# Reviewing a nanobody against a Coriobacteriales HPr domain-containing protein

An aspartate on a loop, just ahead of a helix bearing an exposed proline and isoleucine, marks this site on an HPr domain-containing protein from Coriobacteriales. The binder is a nanobody, numbered sequentially rather than by an antibody scheme. All structures and binding outcomes here are computed, not measured.

Target: MVELTHTIKDTLGFHARSVMLVSNECARWKSDMVVAHGSREASADDPIALMGLEAHKGDTISVKISGPDEQDAADFVAHLLRRL

Starting binder: EVQLVESGGGLVQPGGSLRLSCAASGFTLSNYLMHWVRQAPGKGLEWIGRINSDDHIRYAPSLKSLVTISRDNSKNTLYLQMNSLRAEDTATYYCVRPPTEYDGDETTHWGQGTTVTVSS

In silico complex, binder last:
């Protein structure tokens, strides 16, 4: 299991469009990915739950990645998060 | 122009089965990530599952044993098979194409939905 943390820099935050795009880009990995903001957690597969995290600019999220391709997936996700 | 048309909804008895269809036009369905979601009367949206362009399928944990997503590329149609239906499965069911970097389409595309009523 690999855990990443990221503080959101995007002025619009982790909003509907960016959530859907992240979910789409993460869907090609076999690893399970769970995103957390405070006490809220959501699978990256579920864009509706991801919007429910209510993460905005300045908020810190964590991503836990577990699976057969977790190292490669984590490298990809770390790069993707820097754009947020 | 992208269109999604759901069909196959109706009235079913508890314990029954139903297969929903989502006919896609204006794009090649197999190149896109597709979701099934539902909305029960007076409730919020609930994610059911998704199938990506590599045919990898994921389901909501609470529904995993009850549903199956499949795709017929020759008909450009997505399916949702539902088994052991319960009253709580009464909802309008939608297929959804999310925004994608693949073609730069930043719009979430929704069908009009098909209504399933599970009634004793």
């Amino acid at each position: 299991m690999v855990e990443l943390t990221h503080t959101i820099k995007d002025t619009l935050g982790f909003h509907a469009r960016s959530v859907m795009l992240v979910s789409n880009e993460c869907a090609r990995w076999k690893s399970d990915m769970v995103v957390a903001h405070g006490s809220r957690e959501a699978s990256a597969d579920d864009p509706i739950a991801l919007m429910g995290l209510e993460a905005h600019k300045g908020d810190t999220i964590s991503v836990k990645i577990s699976g057969p391709d977790e190292q490669d997936a984590a490298d990809f996700v770390a790069h993707l998060l820097r754009r947020l | 122009e992208v269109q999604l048309v759901e069909s196959g909804g109706g009235l079913v008895q508890p314990g029954g089965s139903l297969r929903l269809s989502c006919a896609a036009s204006g794009f090649t369905l197999s190149n896109y990530l597709m979701h099934w979601v539902r909305q029960a009367p007076g409730k919020g949206l609930e994610w059911i599952g998704r199938i990506n362009s590599d045919d990898h399928i994921r389901y909501a944990p609470s529904l995993k044993s009850l549903v199956t997503i499949s795709r017929d590329n020759s008909k450009n149609t997505l399916y949702l098979q539902m088994n052991s239906l319960r009253a709580e499965d009464t909802a309008t069911y939608y297929c959804v194409r999310p925004p994608t970097e693949y073609d730069g389409d930043e719009t979430t595309h929704w069908g009009q939905g098909t209504t399933v009523t599970v009634s004793s």

In the starting model, the binder's CDR2 loop faces that aspartate, target D45, and nearby D32. Its framework meets target P47 and I48, while CDR1 and CDR3 lie along the target helix that includes R17 through A27.

## 1. H56->D

Binder H56, in CDR2, only grazes target K30. Benchmarked against the starting design, the H56->D variant ranks higher for predicted binding.

D56 makes no lasting contact, so the contacts do not explain the gain, though a negative charge near K30 may help at a distance. This variant becomes the working design.

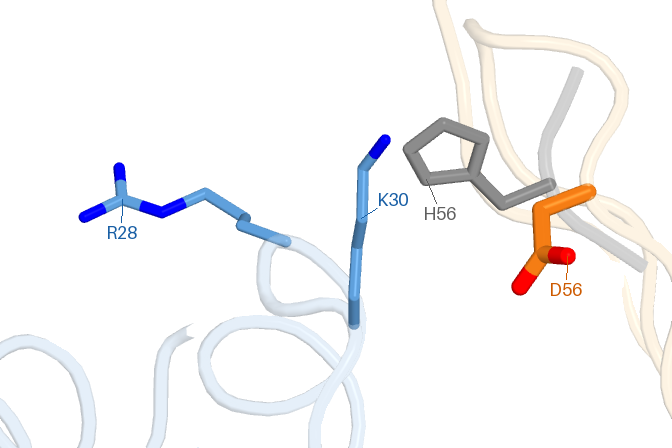
Binder H56->D, with the old side chain gray, the new one orange, and target R28 and K30 blue. The close-ups each come from a single predicted structure, whose polar contacts are dashed; the discussion ignores those that don't recur across predictions.

## 2. L33->N, R50->Y and T100->Y

Binder L33 in CDR1 rests against target N24 and A27, R50 in CDR2 forms a salt bridge with target D45, and T100 in CDR3 hydrogen-bonds to target N24. The form carrying all three replacements is predicted to grip the target far less tightly.

No reliable pose emerges. Losing the charge pair or the leucine's packing could be responsible, but this round cannot separate the replacements. None is kept.

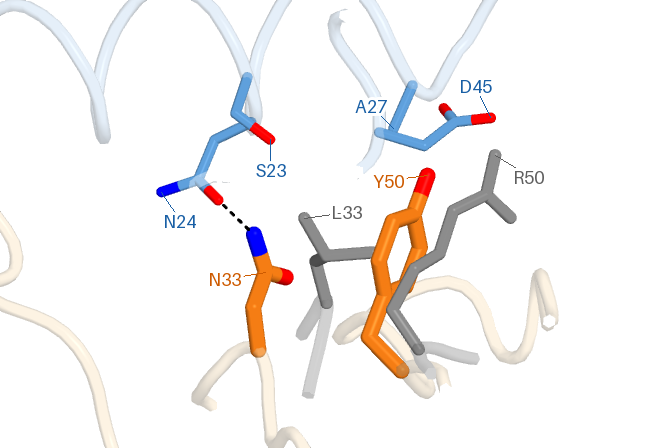
Binder L33->N and R50->Y, with target S23, N24, A27 and D45.

## 3. S30->G

Binder S30, in CDR1, has no consistent contact with the target. Once S30->G is introduced, modelled binding becomes neither appreciably tighter nor weaker.

G30 also stays clear of the target. The hydrogen bond from binder T100 to target N24 disappears, suggesting that it contributes little. The working design keeps serine.

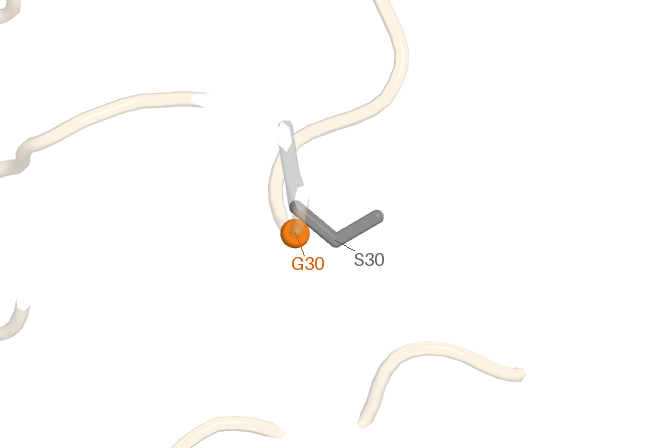
Binder S30->G, with no target residue near enough to draw.

## 4. L33->G

This replacement removes the binder side chain lying against target N24 and A27. Bearing L33->G, the binder is expected to bind less strongly.

G33 only brushes N24. Binder T100 gains a hydrogen bond to target E25, while binder R58 loses its bond to the backbone of target K30. Leucine probably fills space against the helix that glycine leaves empty, and it stays.

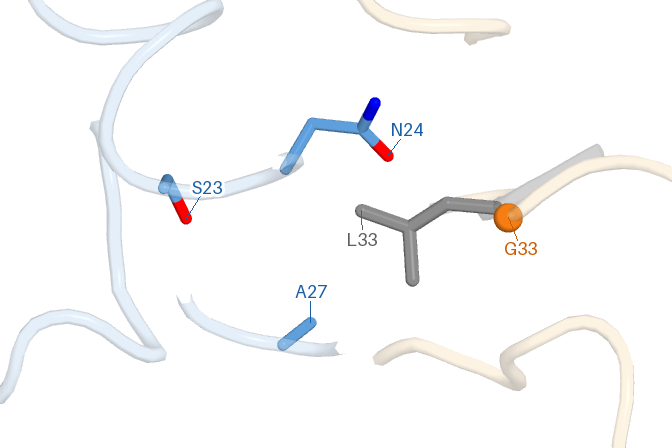
Binder L33->G beside target S23, N24 and A27.

## 5. R58->H, P98->T and P99->S

Binder R58, in CDR2, forms salt bridges with target D32 and D45, lies against D45 and hydrogen-bonds to the K30 backbone. In CDR3, binder P98 touches target M20 and N24, while P99 touches M20 and bonds to N24 through its own backbone. Together, the replacements greatly weaken predicted binding.

The variant cannot be placed with confidence. Histidine lacks arginine's reach and dependable charge, and removing the prolines may loosen CDR3, but the effects are confounded. All three are dropped.

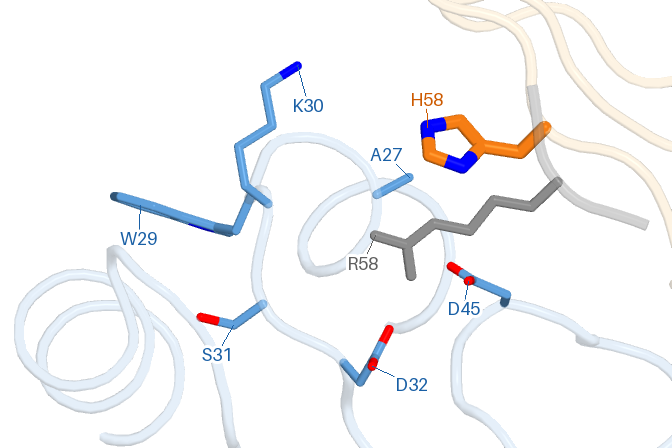
Binder R58->H near target K30, D32 and D45.

## 6. D54->A

Binder D54 sits in CDR2 without steadily touching the target. Against the working design, the D54->A variant ranks about equally for predicted binding.

A54 makes no stable contact either, which suggests a position outside the interface. The working design retains D54.

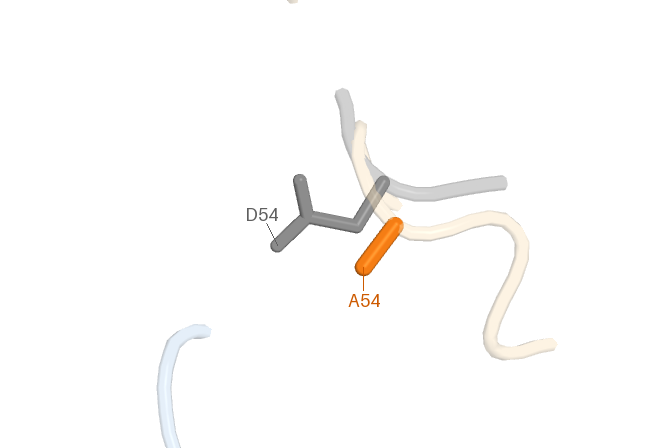
Binder D54->A, with no target residue within drawing range.

## 7. S30->G, T100->S and E106->L

Binder S30 has no regular partner, T100 hydrogen-bonds to target N24, and E106 in CDR3 forms a salt bridge with target R17. The form with these three replacements is modelled to grip the target more tightly.

G30 remains out of contact, S100 barely reaches N24, and L106 lies against R17. Leucine may suit the hydrocarbon stretch of that arginine. Since S30->G alone changes little, the CDR3 replacements are the likelier contributors, though neither is isolated. All three enter the working design.

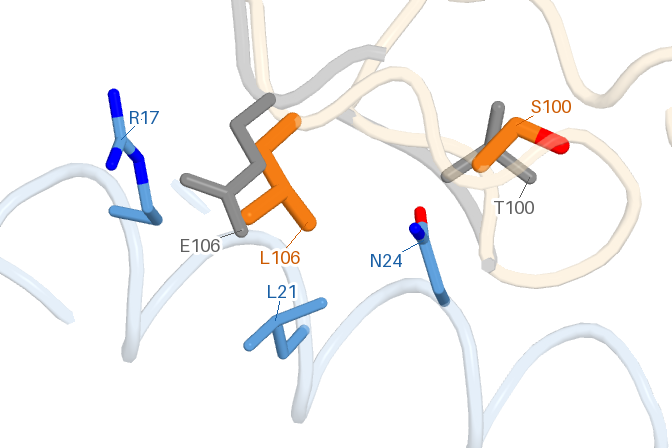
Binder T100->S and E106->L, with target R17, L21 and N24.

## 8. P99->I

Binder P99 touches target M20 and makes a backbone hydrogen bond to target N24. Once P99->I is introduced, the nanobody becomes a tighter binder in the prediction.

I99 preserves those contacts and also reaches target R17 and L21. Binder E101 now settles against L21 and no longer sits close to the like charge of target E25. The branched side chain probably covers this nonpolar patch more fully, and reduced repulsion may help. The replacement is carried forward.

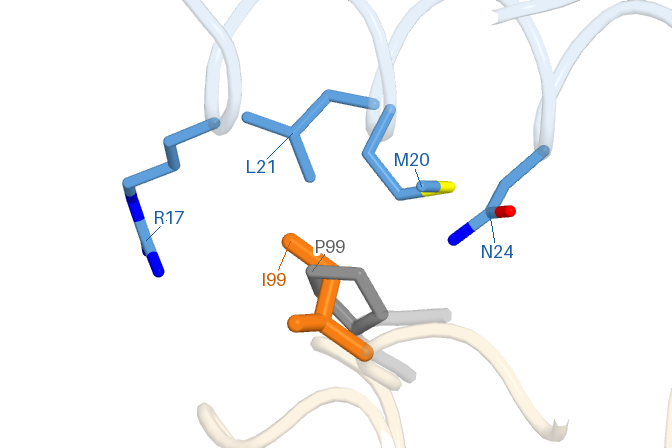
Binder P99->I among target R17, M20, L21 and N24.

## 9. R58->S

Binder R58 engages target D32, D45 and the backbone of K30. Bearing R58->S alone, the binder is predicted to bind far less strongly.

No dependable pose results. Serine is short and neutral, so it presumably leaves the acidic patch without a needed partner. R58 stays.

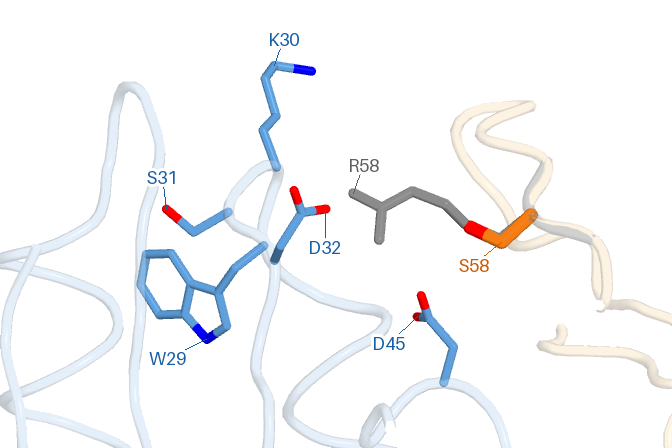
Binder R58->S, laid onto the earlier design's pose, near target K30, D32 and D45.

## 10. R50->Q

Binder R50 leans on target A27 and pairs with target D45. R50->Q sharply weakens computed binding.

The model gives no trustworthy placement. Glutamine can hydrogen-bond but is shorter and uncharged, so the likely cost is the D45 salt bridge, which would also fit round 2. R50 is retained.

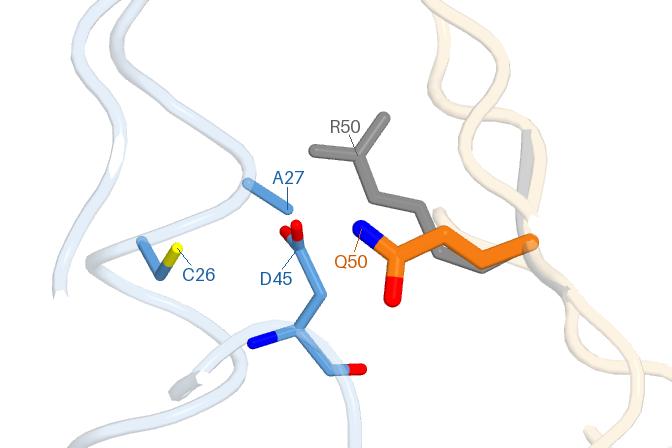
Binder R50->Q, superimposed on the earlier design's pose, with target C26, A27 and D45.

## 11. R58->K

This replacement puts another positive side chain where binder R58 meets target D32, D45 and the K30 backbone. Compared with the working design, the R58->K variant ranks lower for predicted binding.

K58 keeps the salt bridges and the packing against D45 but loses the backbone hydrogen bond, while binder L106 gains packing against target R17. The penalty is milder than with serine, suggesting that charge and reach do much of the work and arginine's branched tip adds the rest. Arginine stays.

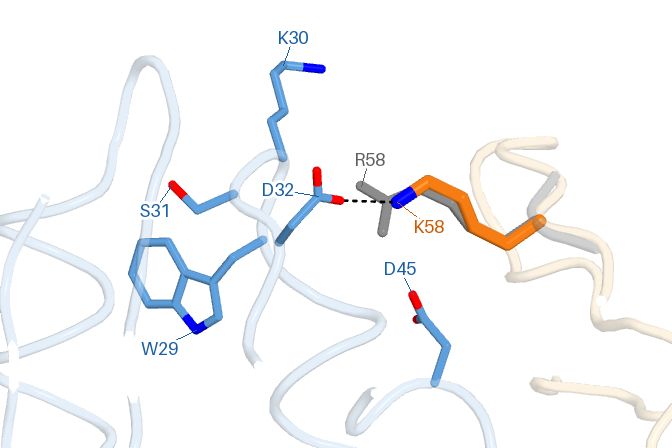
Binder R58->K facing target K30, D32 and D45.

## 12. L33->F

Binder L33 sits against target N24 and A27. The L33->F form is expected to grip the target much less tightly.

With no credible pose to inspect, crowding by the rigid ring is only an inference. Taken with the glycine result, it suggests a space sized for a medium side chain. The working design keeps leucine.

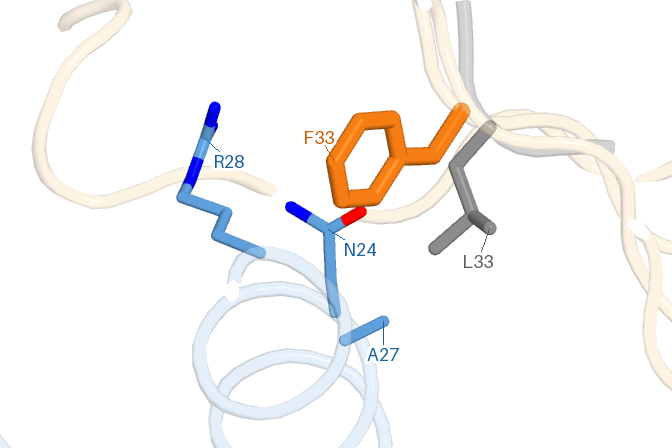
Binder L33->F beside target N24, A27 and R28.

## 13. E101->S

Binder E101, in CDR3, lies against target L21 and forms a salt bridge with target R83. With E101->S introduced, the nanobody becomes a much weaker binder in the model.

S101 holds no steady contact. Glutamate probably supplies both the length to cover L21 and the charge to pair with R83. The replacement is discarded.

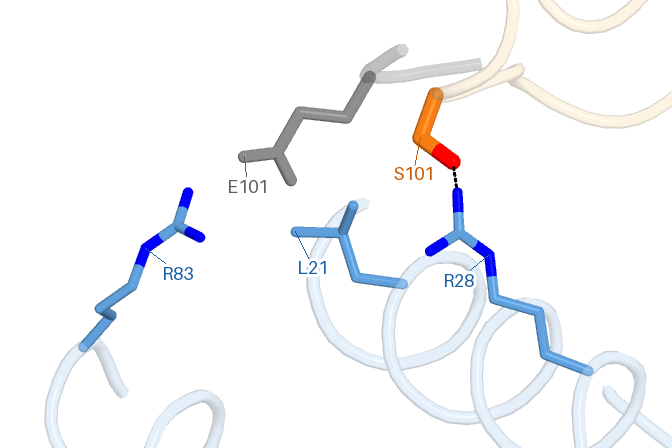
Binder E101->S with target L21, R28 and R83.

## 14. N52->D

Binder N52, in CDR2, hydrogen-bonds to the backbone of target A27. Bearing N52->D, the binder is computed to bind far less strongly.

Its pose is uncertain, but chemistry offers a likely reason. Asparagine's amide can donate a hydrogen bond to a backbone carbonyl, whereas the similarly sized aspartate cannot and would point a negative charge at that oxygen. N52 stays.

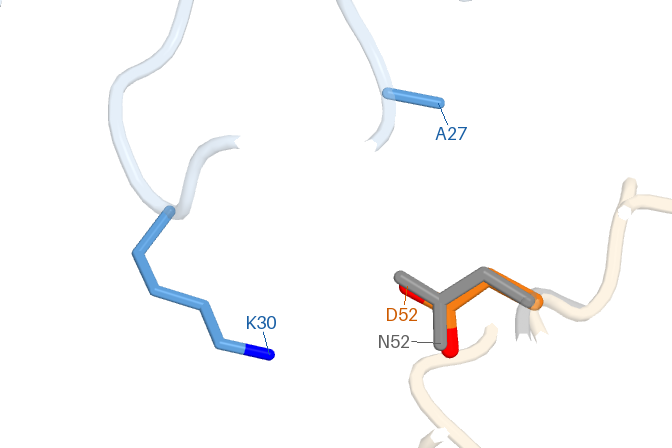
Binder N52->D near target A27 and K30.

## 15. E101->Y

This round places an aromatic side chain where binder E101 meets target L21 and R83. E101->Y greatly weakens predicted binding.

Y101 still touches L21, but the R83 salt bridge is gone and binder I99 loses contact with target R17. Serine and tyrosine both lack the negative charge, which points to the salt bridge as something packing alone cannot replace. E101 is retained.

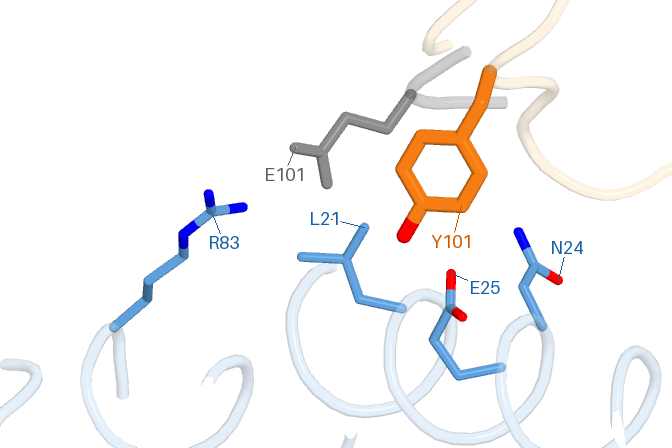
Binder E101->Y among target L21, N24, E25 and R83.

## 16. L106->Q

In the working design, binder L106 makes only glancing contact with target R17. Benchmarked against that design, the L106->Q variant ranks lower for predicted binding.

Q106 gains a hydrogen bond to R17, while binder R50 loses its packing against target A27. The contacts do not clearly explain the result, though an exposed hydrogen bond may gain little over bonding to water. L106 stays.

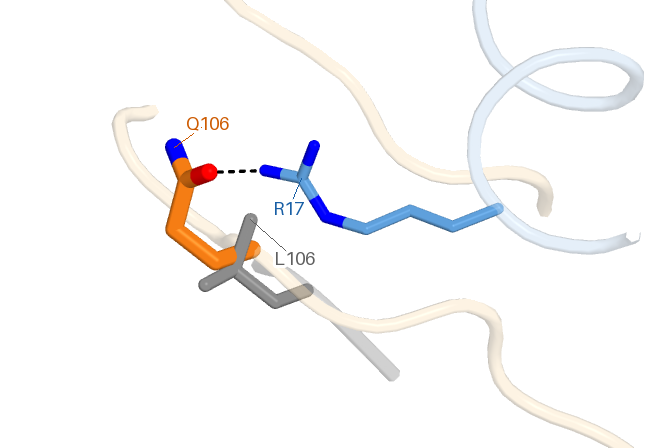
Binder L106->Q beside target R17.

## The resulting design

The best design is the one from round 8, carrying S30->G, H56->D, P99->I, T100->S and E106->L. Its predicted binding is far better than the starting design's, and its interface is modelled with confidence.

Final binder: EVQLVESGGGLVQPGGSLRLSCAASGFTLGNYLMHWVRQAPGKGLEWIGRINSDDDIRYAPSLKSLVTISRDNSKNTLYLQMNSLRAEDTATYYCVRPISEYDGDLTTHWGQGTTVTVSS

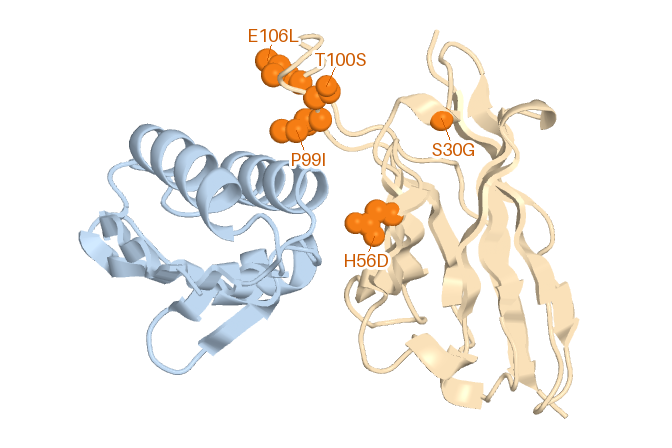
The whole final complex, with the target pale blue, the binder pale orange and the side chains that differ from the start as orange spheres.

## What this target wants

The predictions favor long, positive side chains facing target D32 and D45, specifically arginine at binder positions 50 and 58. Even lysine falls short at 58. They also favor a hydrogen-bond donor at binder 52 for the backbone of target A27, and a medium nonpolar side chain at binder 33, where leucine outperforms glycine and phenylalanine.

In the binder's CDR3, they favor isoleucine at 99 over target R17, M20 and L21, and glutamate at 101 for target R83. Leucine is preferred to glutamine at 106, for less certain reasons. Binder positions 30 and 54 tolerate the replacements tried, and aspartate helps at 56 without a steady contact.

Binder H35, V37, L45 and W47 cover the region around target P47 and I48 but remain untested, and binder P98, against target M20, is never changed alone. Where the evidence is direct, the predictions argue against neutralizing binder 50, 58 or 101, putting an acid at 52, or making 33 tiny or bulky.